# Mutations in a nanobody designed against the MGS-like domain of carbamoyl phosphate synthase

Target, the MGS-like domain of the *Macrococcus caseolyticus* carbamoyl phosphate synthase large chain: LQVKDHGTVLITVADKDKAEALGLAKRFHEVGYRIMATSGTAKLLKENDIPVVEVSKIGNEFNLLDVIRDGHVQIVINTMTKGKQIERDGFQIRRDSVDNGVPCLTSLDTARALLEVIESMTFNMNQM

Starting nanobody: EVQLVESGGGLVQAGGSLRLSCVASGIISDNYFMAWYRQPPGNERDWVATISNRIIKYADSVKGRFTVSRDNAKNTLYLQMNSLEPEDTATYYCWDRYSDIWGQGTLVTVSS

Folding the sequences together gives this model.
């Protein structure tokens, strides 16, 4: 495995989670991940100088489901918010992630745990 | 540094064709993700087409008339525009979504 992995993480999280997601996104970026995010999350990342590819919500042309289906994304982080439409979108995201073999993490605690493993692997590769 | 330069725009009569080019200098993504947008005079940029790994998608307004292709050896993205209508008049931009770099644009004017 080469240092600076070429994976992409898609982040689409509830407003209450955006501040914590920002910290995770920065750490993913530092270990070599590209970040994709929906508009609210993407705006926050851009304001904090984290490179991000903005993707559209479901229902628009070439949206987050398309990037999952097209193989751009290796990890999805999607947290739930209230609302019937948001619950339906979350279901579609998780379903398409499974169908395309992409891990879909539905809590930031789980995402953080995975990131810690990735960081450990990256550190070990740099020690060699 | 990524730079994108569009060319091929010009004046054409309705029903005509143009082929636009977008030449990328420097950076090649092995995970391709680029788009064409256009900005009609006095309006916001409108999505035209996206070319991405295995998927090409077109806006409904251009389906069947416009075709996107790429030449990886030349780092060039193409937009073949057929059956042009006056409503296609716009400045056309290419966009590399991974680097978030836009070209300068090339003006297409379709006269009736």
């Amino acid at each position: 495995l080469q240092v600076k992995d070429h994976g992409t993480v898609l982040i689409t999280v509830a407003d209450k989670d955006k501040a914590e997601a920002l910290g995770l996104a920065k750490r993913f970026h530092e270990v070599g991940y590209r970040i994709m995010a929906t508009s609210g999350t993407a705006k926050l990342l851009k304001e904090n100088d984290i490179p991000v590819v903005e993707v559209s919500k479901i229902g628009n042309e070439f949206n987050l489901l398309d990037v999952i289906r097209d193989g751009h994304v290796q990890i999805v982080i999607n947290t739930m918010t209230k609302g019937k439409q948001i619950e339906r979108d979350g279901f579609q995201i998780r379903r398409d992630s499974v169908d395309n073999g992409v891990p879909c993490l539905t809590s930031l605690d789980t995402a953080r745990a995975l990131l810690e493993v990735i960081e450990s692997m990256t550190f070990n590769m740099n020690q060699m | 540094e990524v730079q994108l330069v569009e060319s091929g725009g010009g004046l054409v009569q309705a029903g005509g064709s143009l082929r636009l080019s977008c030449v990328a200098s420097g950076i090649i993504s092995d995970n391709y993700f680029m788009a064409w947008y256009r900005q009609p005079p006095g309006n916001e940029r409108d999505w035209v087409a996206t070319i991405s790994n295995r998927i090409i998608k077109y806006a409904d307004s251009v389906k069947g008339r416009f075709t996107v292709s790429r030449d990886n050896a030349k780092n060039t993205l193409y937009l073949q525009m057929n059956s042009l209508e006056p409503e296609d008049t716009a400045t056309y931009y290419c966009w590399d979504r991974y680097s978030d770099i836009w070209g300068q644009g090339t003006l297409v004017t379709v006269s009736s």

The target site includes helix residues D66, V67, R69 and D70, strand residues R34 and M36, and loop residues V53 to V55, G59 to N63, G71, H72 and Q74. It combines acidic side chains with a nonpolar patch formed by M36, V53, F62 and V67.

Every structure and binding outcome described here is computed rather than measured. Numbering is sequential along each chain and follows no antibody scheme. Residues belong to the nanobody unless assigned to the target. Each round mutates the parent sequence, the best design so far, and is compared with it.

## Round 1: R to F at position 97, Y to F at position 98

In CDR3, R97 hydrogen-bonds to the backbone of target E54, while Y98 packs on target R34, M36, V53 and H72 and hydrogen-bonds to that histidine. With phenylalanine at both positions, the design ranks lower and has no reliable pose. Neither new side chain can form the old hydrogen bonds, which may contribute.

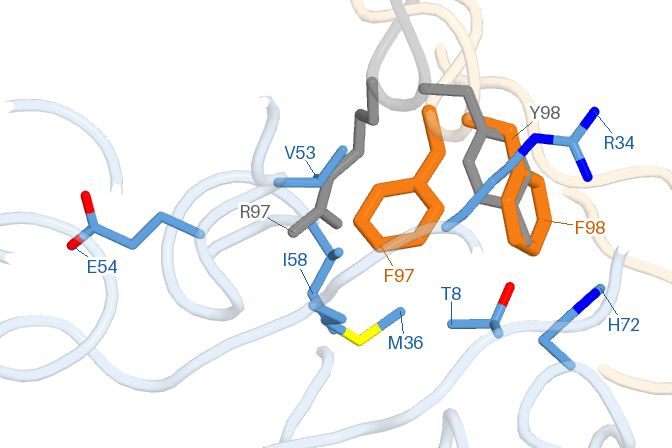
R to F at 97 and Y to F at 98 near target R34, M36, E54 and H72, with old side chains gray, new ones orange and target residues blue. Only one of the repeated predictions is pictured each time, with dashes for its possible hydrogen bonds; only those that persist from model to model count as bonds in the text.

## Round 2: N to H at position 53, I to Y at position 55

Both CDR2 residues make backbone hydrogen bonds with target D70, and I55 also packs on target F62 and D70. Predicted affinity decreases sharply, and the binder cannot be placed with confidence. Two rings may be too bulky for this closely fitted turn.

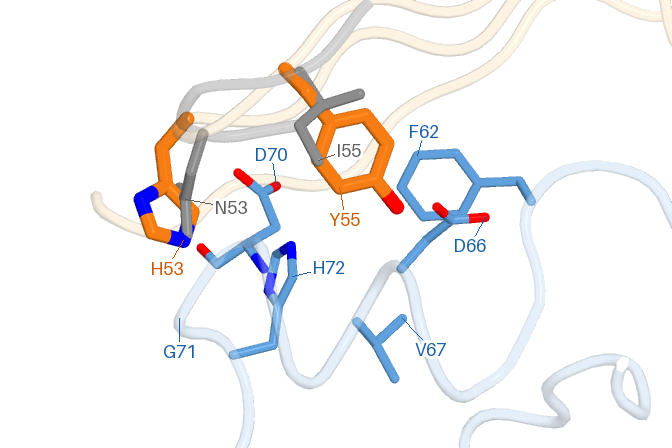
N to H at 53 and I to Y at 55, overlaid on the parent pose near target F62 and D70.

## Round 3: S to K at position 52, I to F at position 55, Y to W at position 98

S52 hydrogen-bonds to target D70 and H72 and, like I55, lies against target F62. Y98 covers target M36. The modelled interface deteriorates severely, leaving no dependable pose. All three replacements are larger, so crowding is plausible.

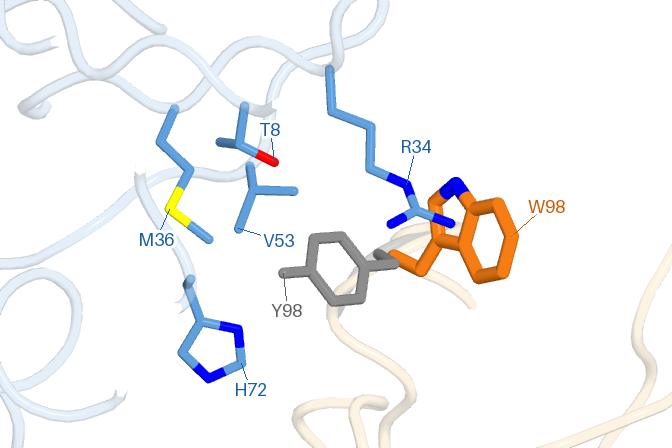
Y to W at 98, overlaid on the parent pose near target R34, M36 and H72.

## Round 4: F to Y at position 33, S to D at position 52, R to Y at position 54

F33 in CDR1 packs on target M36, V53, F62, V67 and H72. S52 hydrogen-bonds to target D70, with which R54 forms a salt bridge. Computed binding goes down steeply and the pose is uncertain. Removing a positive charge and adding a negative one beside an aspartate probably causes repulsion.

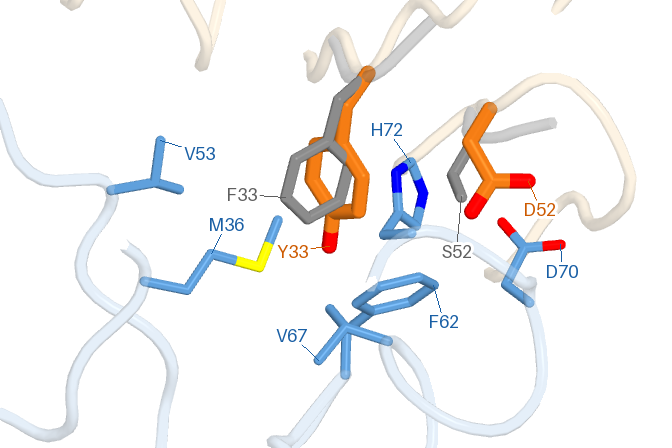
F to Y at 33 and S to D at 52, overlaid on the parent pose near target F62, D70 and H72.

## Round 5: S to H at position 52, I to K at position 55, Y to Q at position 98

S52 and I55 contact target F62 and D70, while Y98 lies over target R34 and M36. This combination is predicted to be very harmful and yields no trustworthy pose. Polar replacements for two packing residues may leave nonpolar target surface poorly covered.

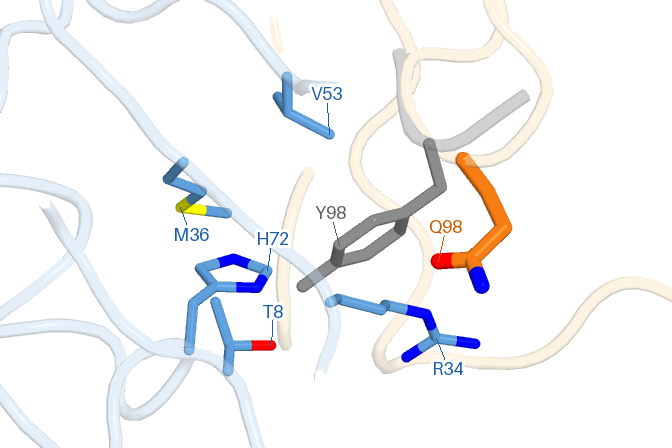
Y to Q at 98, overlaid on the parent pose near target R34, M36 and H72.

## Round 6: N to T at position 53, I to S at position 55, K to R at position 57

N53 and I55 engage target D70, and K57 packs on target F62 and forms a salt bridge with target D66. The variant ranks far lower, with its placement unresolved. Arginine preserves the charge, but serine may be too small to replace the packing of isoleucine.

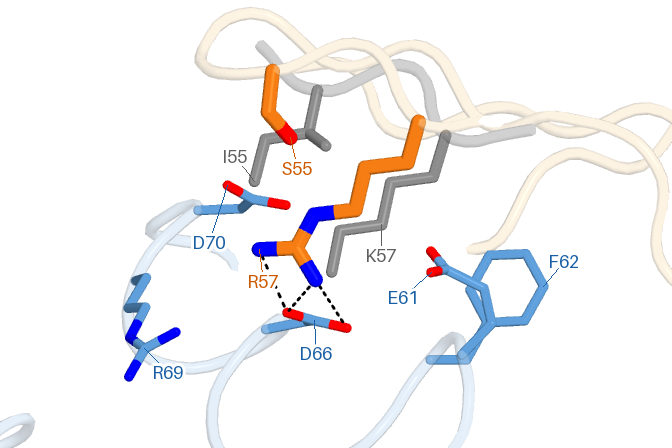
K to R at 57 and I to S at 55 near target F62, D66 and D70.

## Round 7: F to Y at position 33, K to L at position 57, Y to D at position 98

F33 and Y98 share target M36, V53 and H72, while K57 pairs with target D66. Predicted affinity decreases greatly, and no convincing pose emerges. Leucine cannot form the salt bridge and aspartate suits nonpolar surface poorly, so either could be responsible.

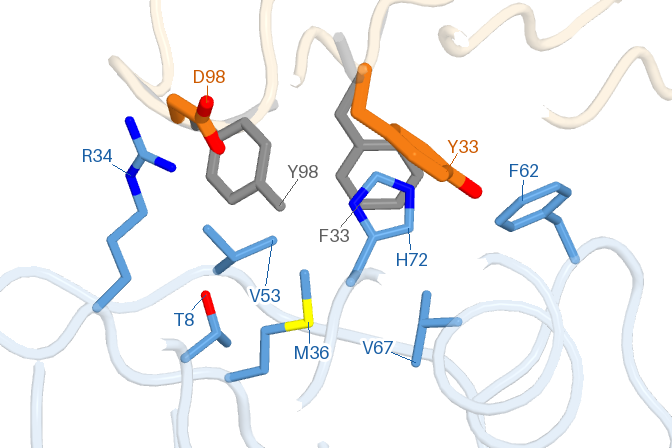
F to Y at 33 and Y to D at 98, overlaid on the parent pose near target M36, V53 and H72.

## Round 8: S to D at position 29, Y to W at position 32, Y to R at position 98

In CDR1, S29 has no consistent target contact and Y32 only grazes target H72, whereas Y98 in CDR3 packs extensively. Computed binding goes down by a wide margin, without a reliable pose. Arginine at 98 would bring like charge close to target R34, although the CDR1 mutations may also matter.

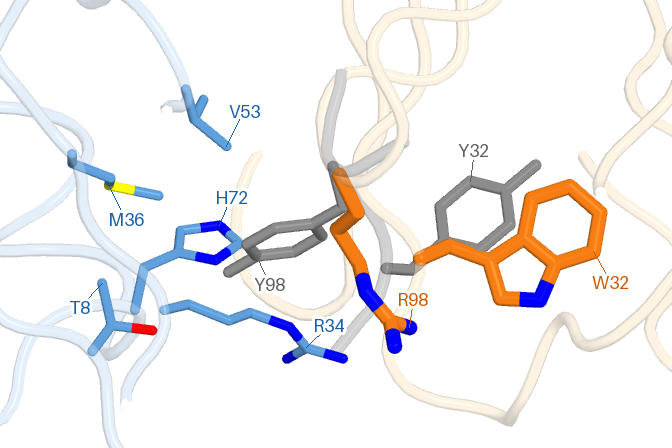
Y to R at 98 and Y to W at 32, overlaid on the parent pose near target R34 and H72.

## Round 9: N to T at position 53, I to L at position 55

N53 hydrogen-bonds with target D70, and I55 packs on target F62 and D70. The design ranks lower and its pose is uncertain. Even these conservative mutations may disturb the turn, suggesting that shape matters here as well as polarity.

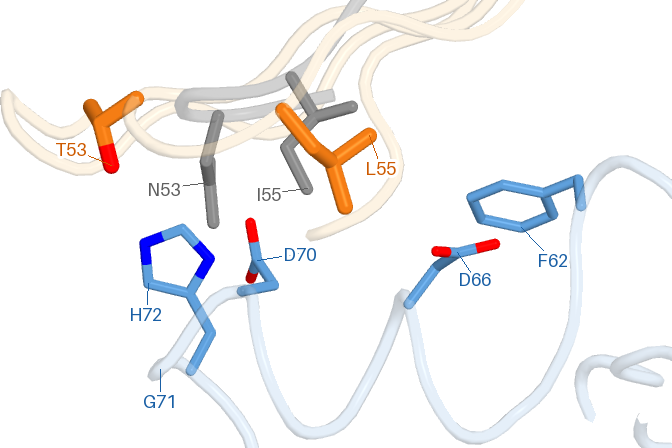
I to L at 55 and N to T at 53 near target F62 and D70.

## Round 10: Y to F at position 32, F to L at position 33, M to L at position 34

Y32 brushes target H72, F33 spans the nonpolar patch, and M34 makes no steady contact. The modelled interface improves, and this variant becomes the parent sequence.

F32 and L34 remain as peripheral as their predecessors, and L33 packs only on target F62. Elsewhere, K57 gains packing and a hydrogen bond with target E61, and R97 packs on target V53. A smaller residue at 33 may let its neighbours settle closer, but the three mutations are not separated.

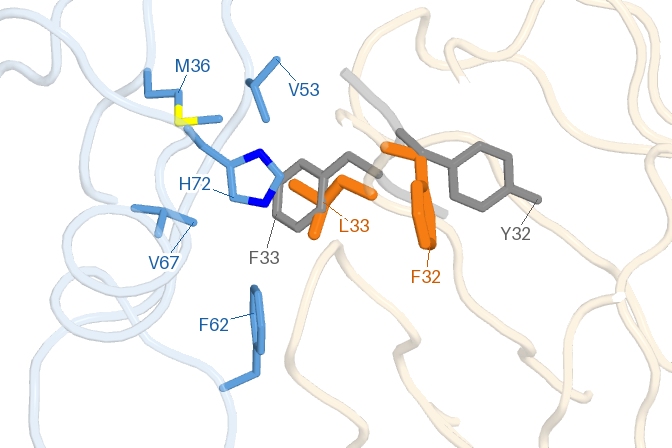
F to L at 33 and Y to F at 32 near target M36, F62 and H72.

## Round 11: T to R at position 50, I to Y at position 55, A to M at position 59

T50 packs on target F62, I55 now touches target F62, D66 and D70, and A59 has no regular partner. These mutations are predicted to be strongly harmful, and no dependable pose is found. Larger side chains may crowd target F62.

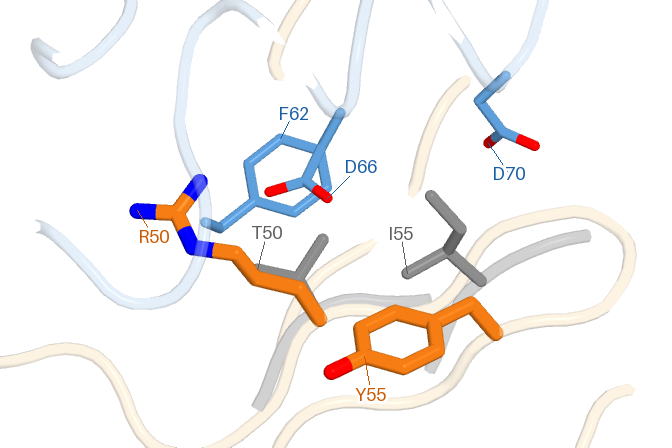
I to Y at 55 and T to R at 50, overlaid on the parent pose near target F62, D66 and D70.

## Round 12: L to S at position 33, T to D at position 50, R to P at position 54

L33 and T50 pack on target F62, while R54 bonds to target D70 and the backbone of target R69. Computed binding goes down.

The pose shifts. D50 still meets target F62, but S33 and P54 make only glancing contacts, and S52 and N53 each lose a hydrogen bond. Proline has neither a backbone NH nor a charge, which probably loosens the hold on target D70.

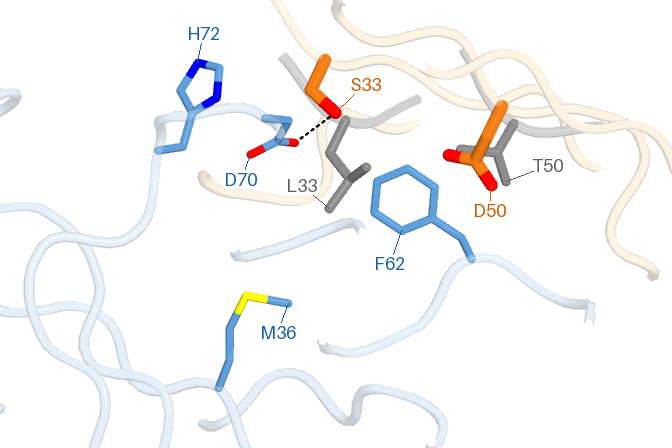
L to S at 33 and T to D at 50 near target F62, D70 and H72.

## Round 13: L to V at position 33, Y to F at position 98

L33 packs on target F62. Y98 packs on target R34, M36 and H72 and hydrogen-bonds to the last. Predicted affinity decreases.

V33 adds contact with target H72, and F98 keeps its packing and reaches target V53. However, target H72 loses its hydrogen bonds to both position 98 and S52. Extra packing may not compensate for the missing hydroxyl.

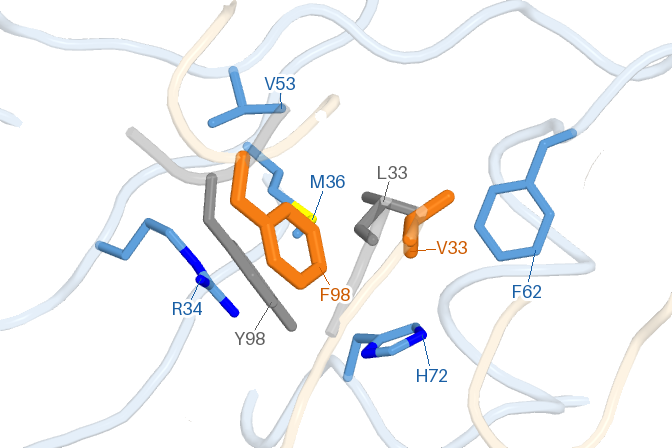
Y to F at 98 and L to V at 33 near target M36, F62 and H72.

## Round 14: L to V at position 33, R to F at position 97

L33 rests on target F62 and R97 on target V53. The variant ranks higher and is adopted as the parent sequence.

V33 touches target F62 and H72, and F97 packs on target M36, V53, V55 and V67, although S52 and N53 each lose a hydrogen bond. An uncharged ring probably suits this patch better than arginine. Rounds 1 and 13 each pair one of these mutations with F98, so their losses may reflect the removal of tyrosine.

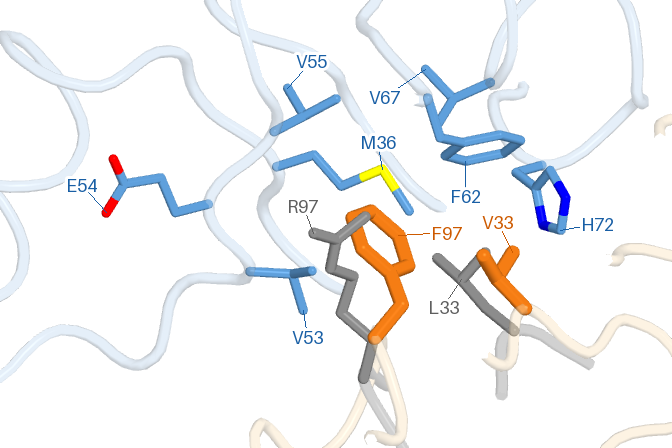
R to F at 97 and L to V at 33 near target M36, V53, V55 and V67.

## Round 15: N to F at position 53, R to H at position 54, F to L at position 97

N53 now only skims target D70, R54 forms a salt bridge with it, and F97 covers the nonpolar patch. The modelled interface deteriorates.

F53 adds no firm contact, H54 keeps a backbone hydrogen bond and packing with target D70 but loses the salt bridge, and L97 reaches only target V53. Contact is lost at both 54 and 97 with nothing to offset it, which may explain the result.

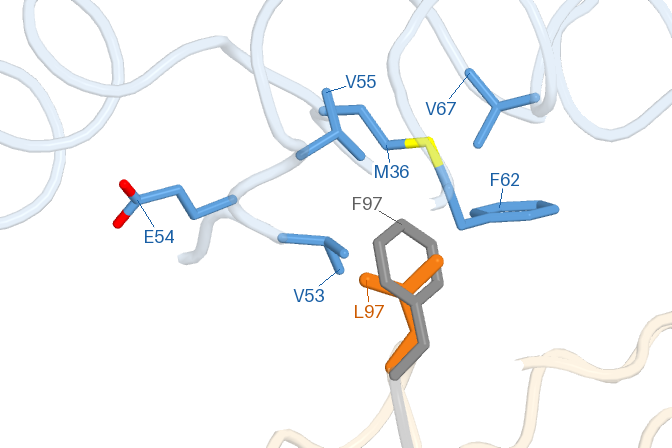
F to L at 97 near target M36, V53, V55 and V67.

## Round 16: V to Y at position 33, S to N at position 52, K to R at position 57

V33 and S52 pack on target F62, and S52 hydrogen-bonds to target D70. K57 bonds to target D66 and the backbone of target N60 and E61. Computed binding goes down sharply.

In a shifted pose, Y33 and N52 both contact target D70 and H72, and R57 forms salt bridges with target D66 and D70. Position 57 leaves the target loop, and R54 loses its backbone hydrogen bond to target D70. The larger residues appear to gain contacts by displacing CDR2.

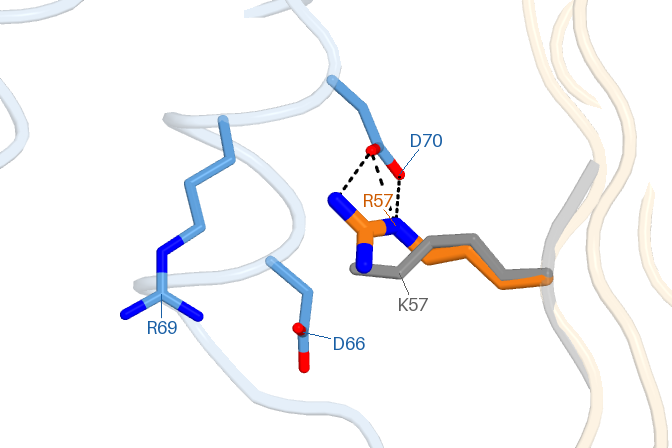
K to R at 57 near target D66, R69 and D70, with the old binder overlaid on the new pose.

## Round 17: R to P at position 54, K to G at position 57

R54 and K57 form salt bridges with target D70 and D66, respectively. The pair of mutations is predicted to be very harmful, and the pose becomes unreliable. Both charges facing the acidic helix disappear, and proline and glycine may also distort CDR2.

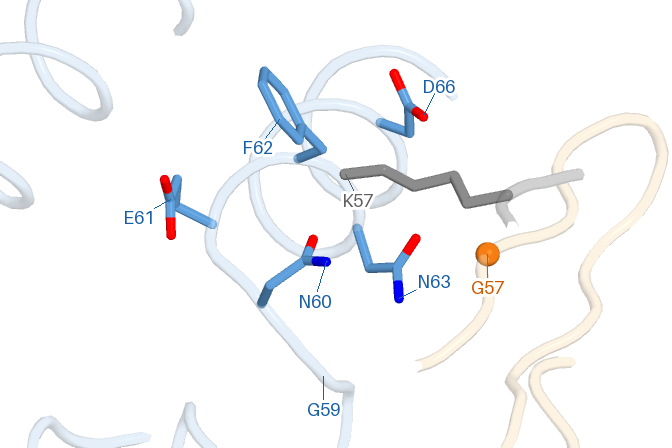
K to G at 57 near target N60, E61 and D66.

## Round 18: N to Y at position 31, R to T at position 54, F to M at position 97

N31 hydrogen-bonds to target H72 and the backbone of target G71. R54 pairs with target D70, and F97 lies on the nonpolar patch. Predicted affinity increases, making this the parent sequence.

Y31 keeps the hydrogen bond to target G71 and packs on target G71 and H72. T54 hydrogen-bonds to target D70 through both backbone and side chain, M97 packs on target V53 and F62, and N53 gains a hydrogen bond to target H72. A short hydroxyl side chain thus seems able to replace the salt bridge, though no single mutation can be credited.

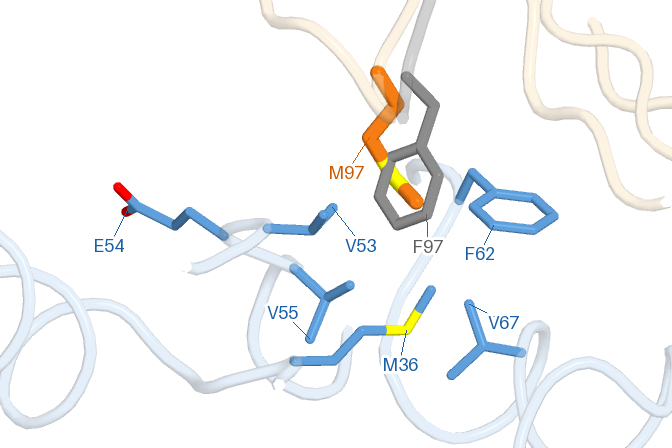
F to M at 97 near target M36, V53 and F62.

## Round 19: T to R at position 54, M to F at position 97

T54 hydrogen-bonds to target D70, and M97 packs on target V53 and F62. With both reverted and Y31 retained, the design ranks lower.

R54 regains hydrogen bonds to the backbone of target R69 and D70, and F97 covers more of the patch. However, N53 loses its hydrogen bond to target H72, and I55 leaves target F62. T54 and M97 are favored as a pair, perhaps because they let CDR2 sit better.

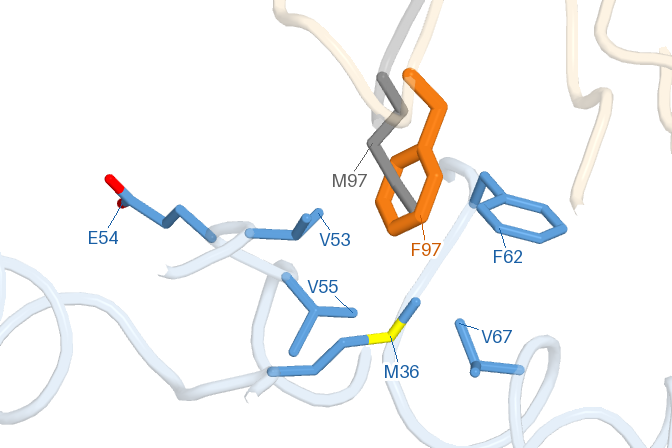
M to F at 97 near target M36, V53, V55, F62 and V67.

## The final design

The best design comes from round 18. It carries Y31, F32, V33, L34, T54 and M97, ranks far higher than the starting nanobody, and has a confidently predicted interface.

Final sequence: EVQLVESGGGLVQAGGSLRLSCVASGIISDYFVLAWYRQPPGNERDWVATISNTIIKYADSVKGRFTVSRDNAKNTLYLQMNSLEPEDTATYYCWDMYSDIWGQGTLVTVSS

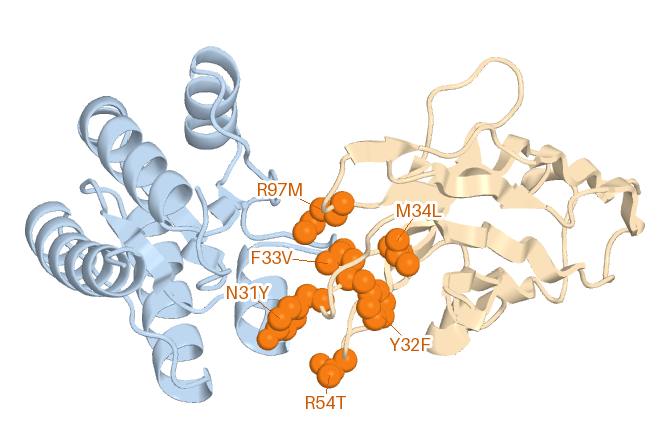
The final complex, with the target pale blue, the binder pale orange and side chains that differ from the start as orange spheres.

## What the predictions favor against this target

The predictions favor a compact CDR2 around target D70, with S52, N53 and T54 supplying hydrogen bonds, and K57 forming a salt bridge with target D66. Target F62 is best covered by small or aliphatic side chains: V33, T50, S52, I55 and M97, the last also reaching target V53. Tyrosines at 31 and 98 pack on target H72, and Y98 hydrogen-bonds to it while covering target R34 and M36. Framework W47 rests on target E61.

The predictions disfavor larger residues at 50, 52 and 55, added negative charge near the acidic helix, proline at 54, tyrosine at 33, and replacement of I55, K57 or Y98. These mutations occur only in combinations, so each individual preference is an inference. Across the series, preserving the fit of CDR2 appears to matter more than adding contacts.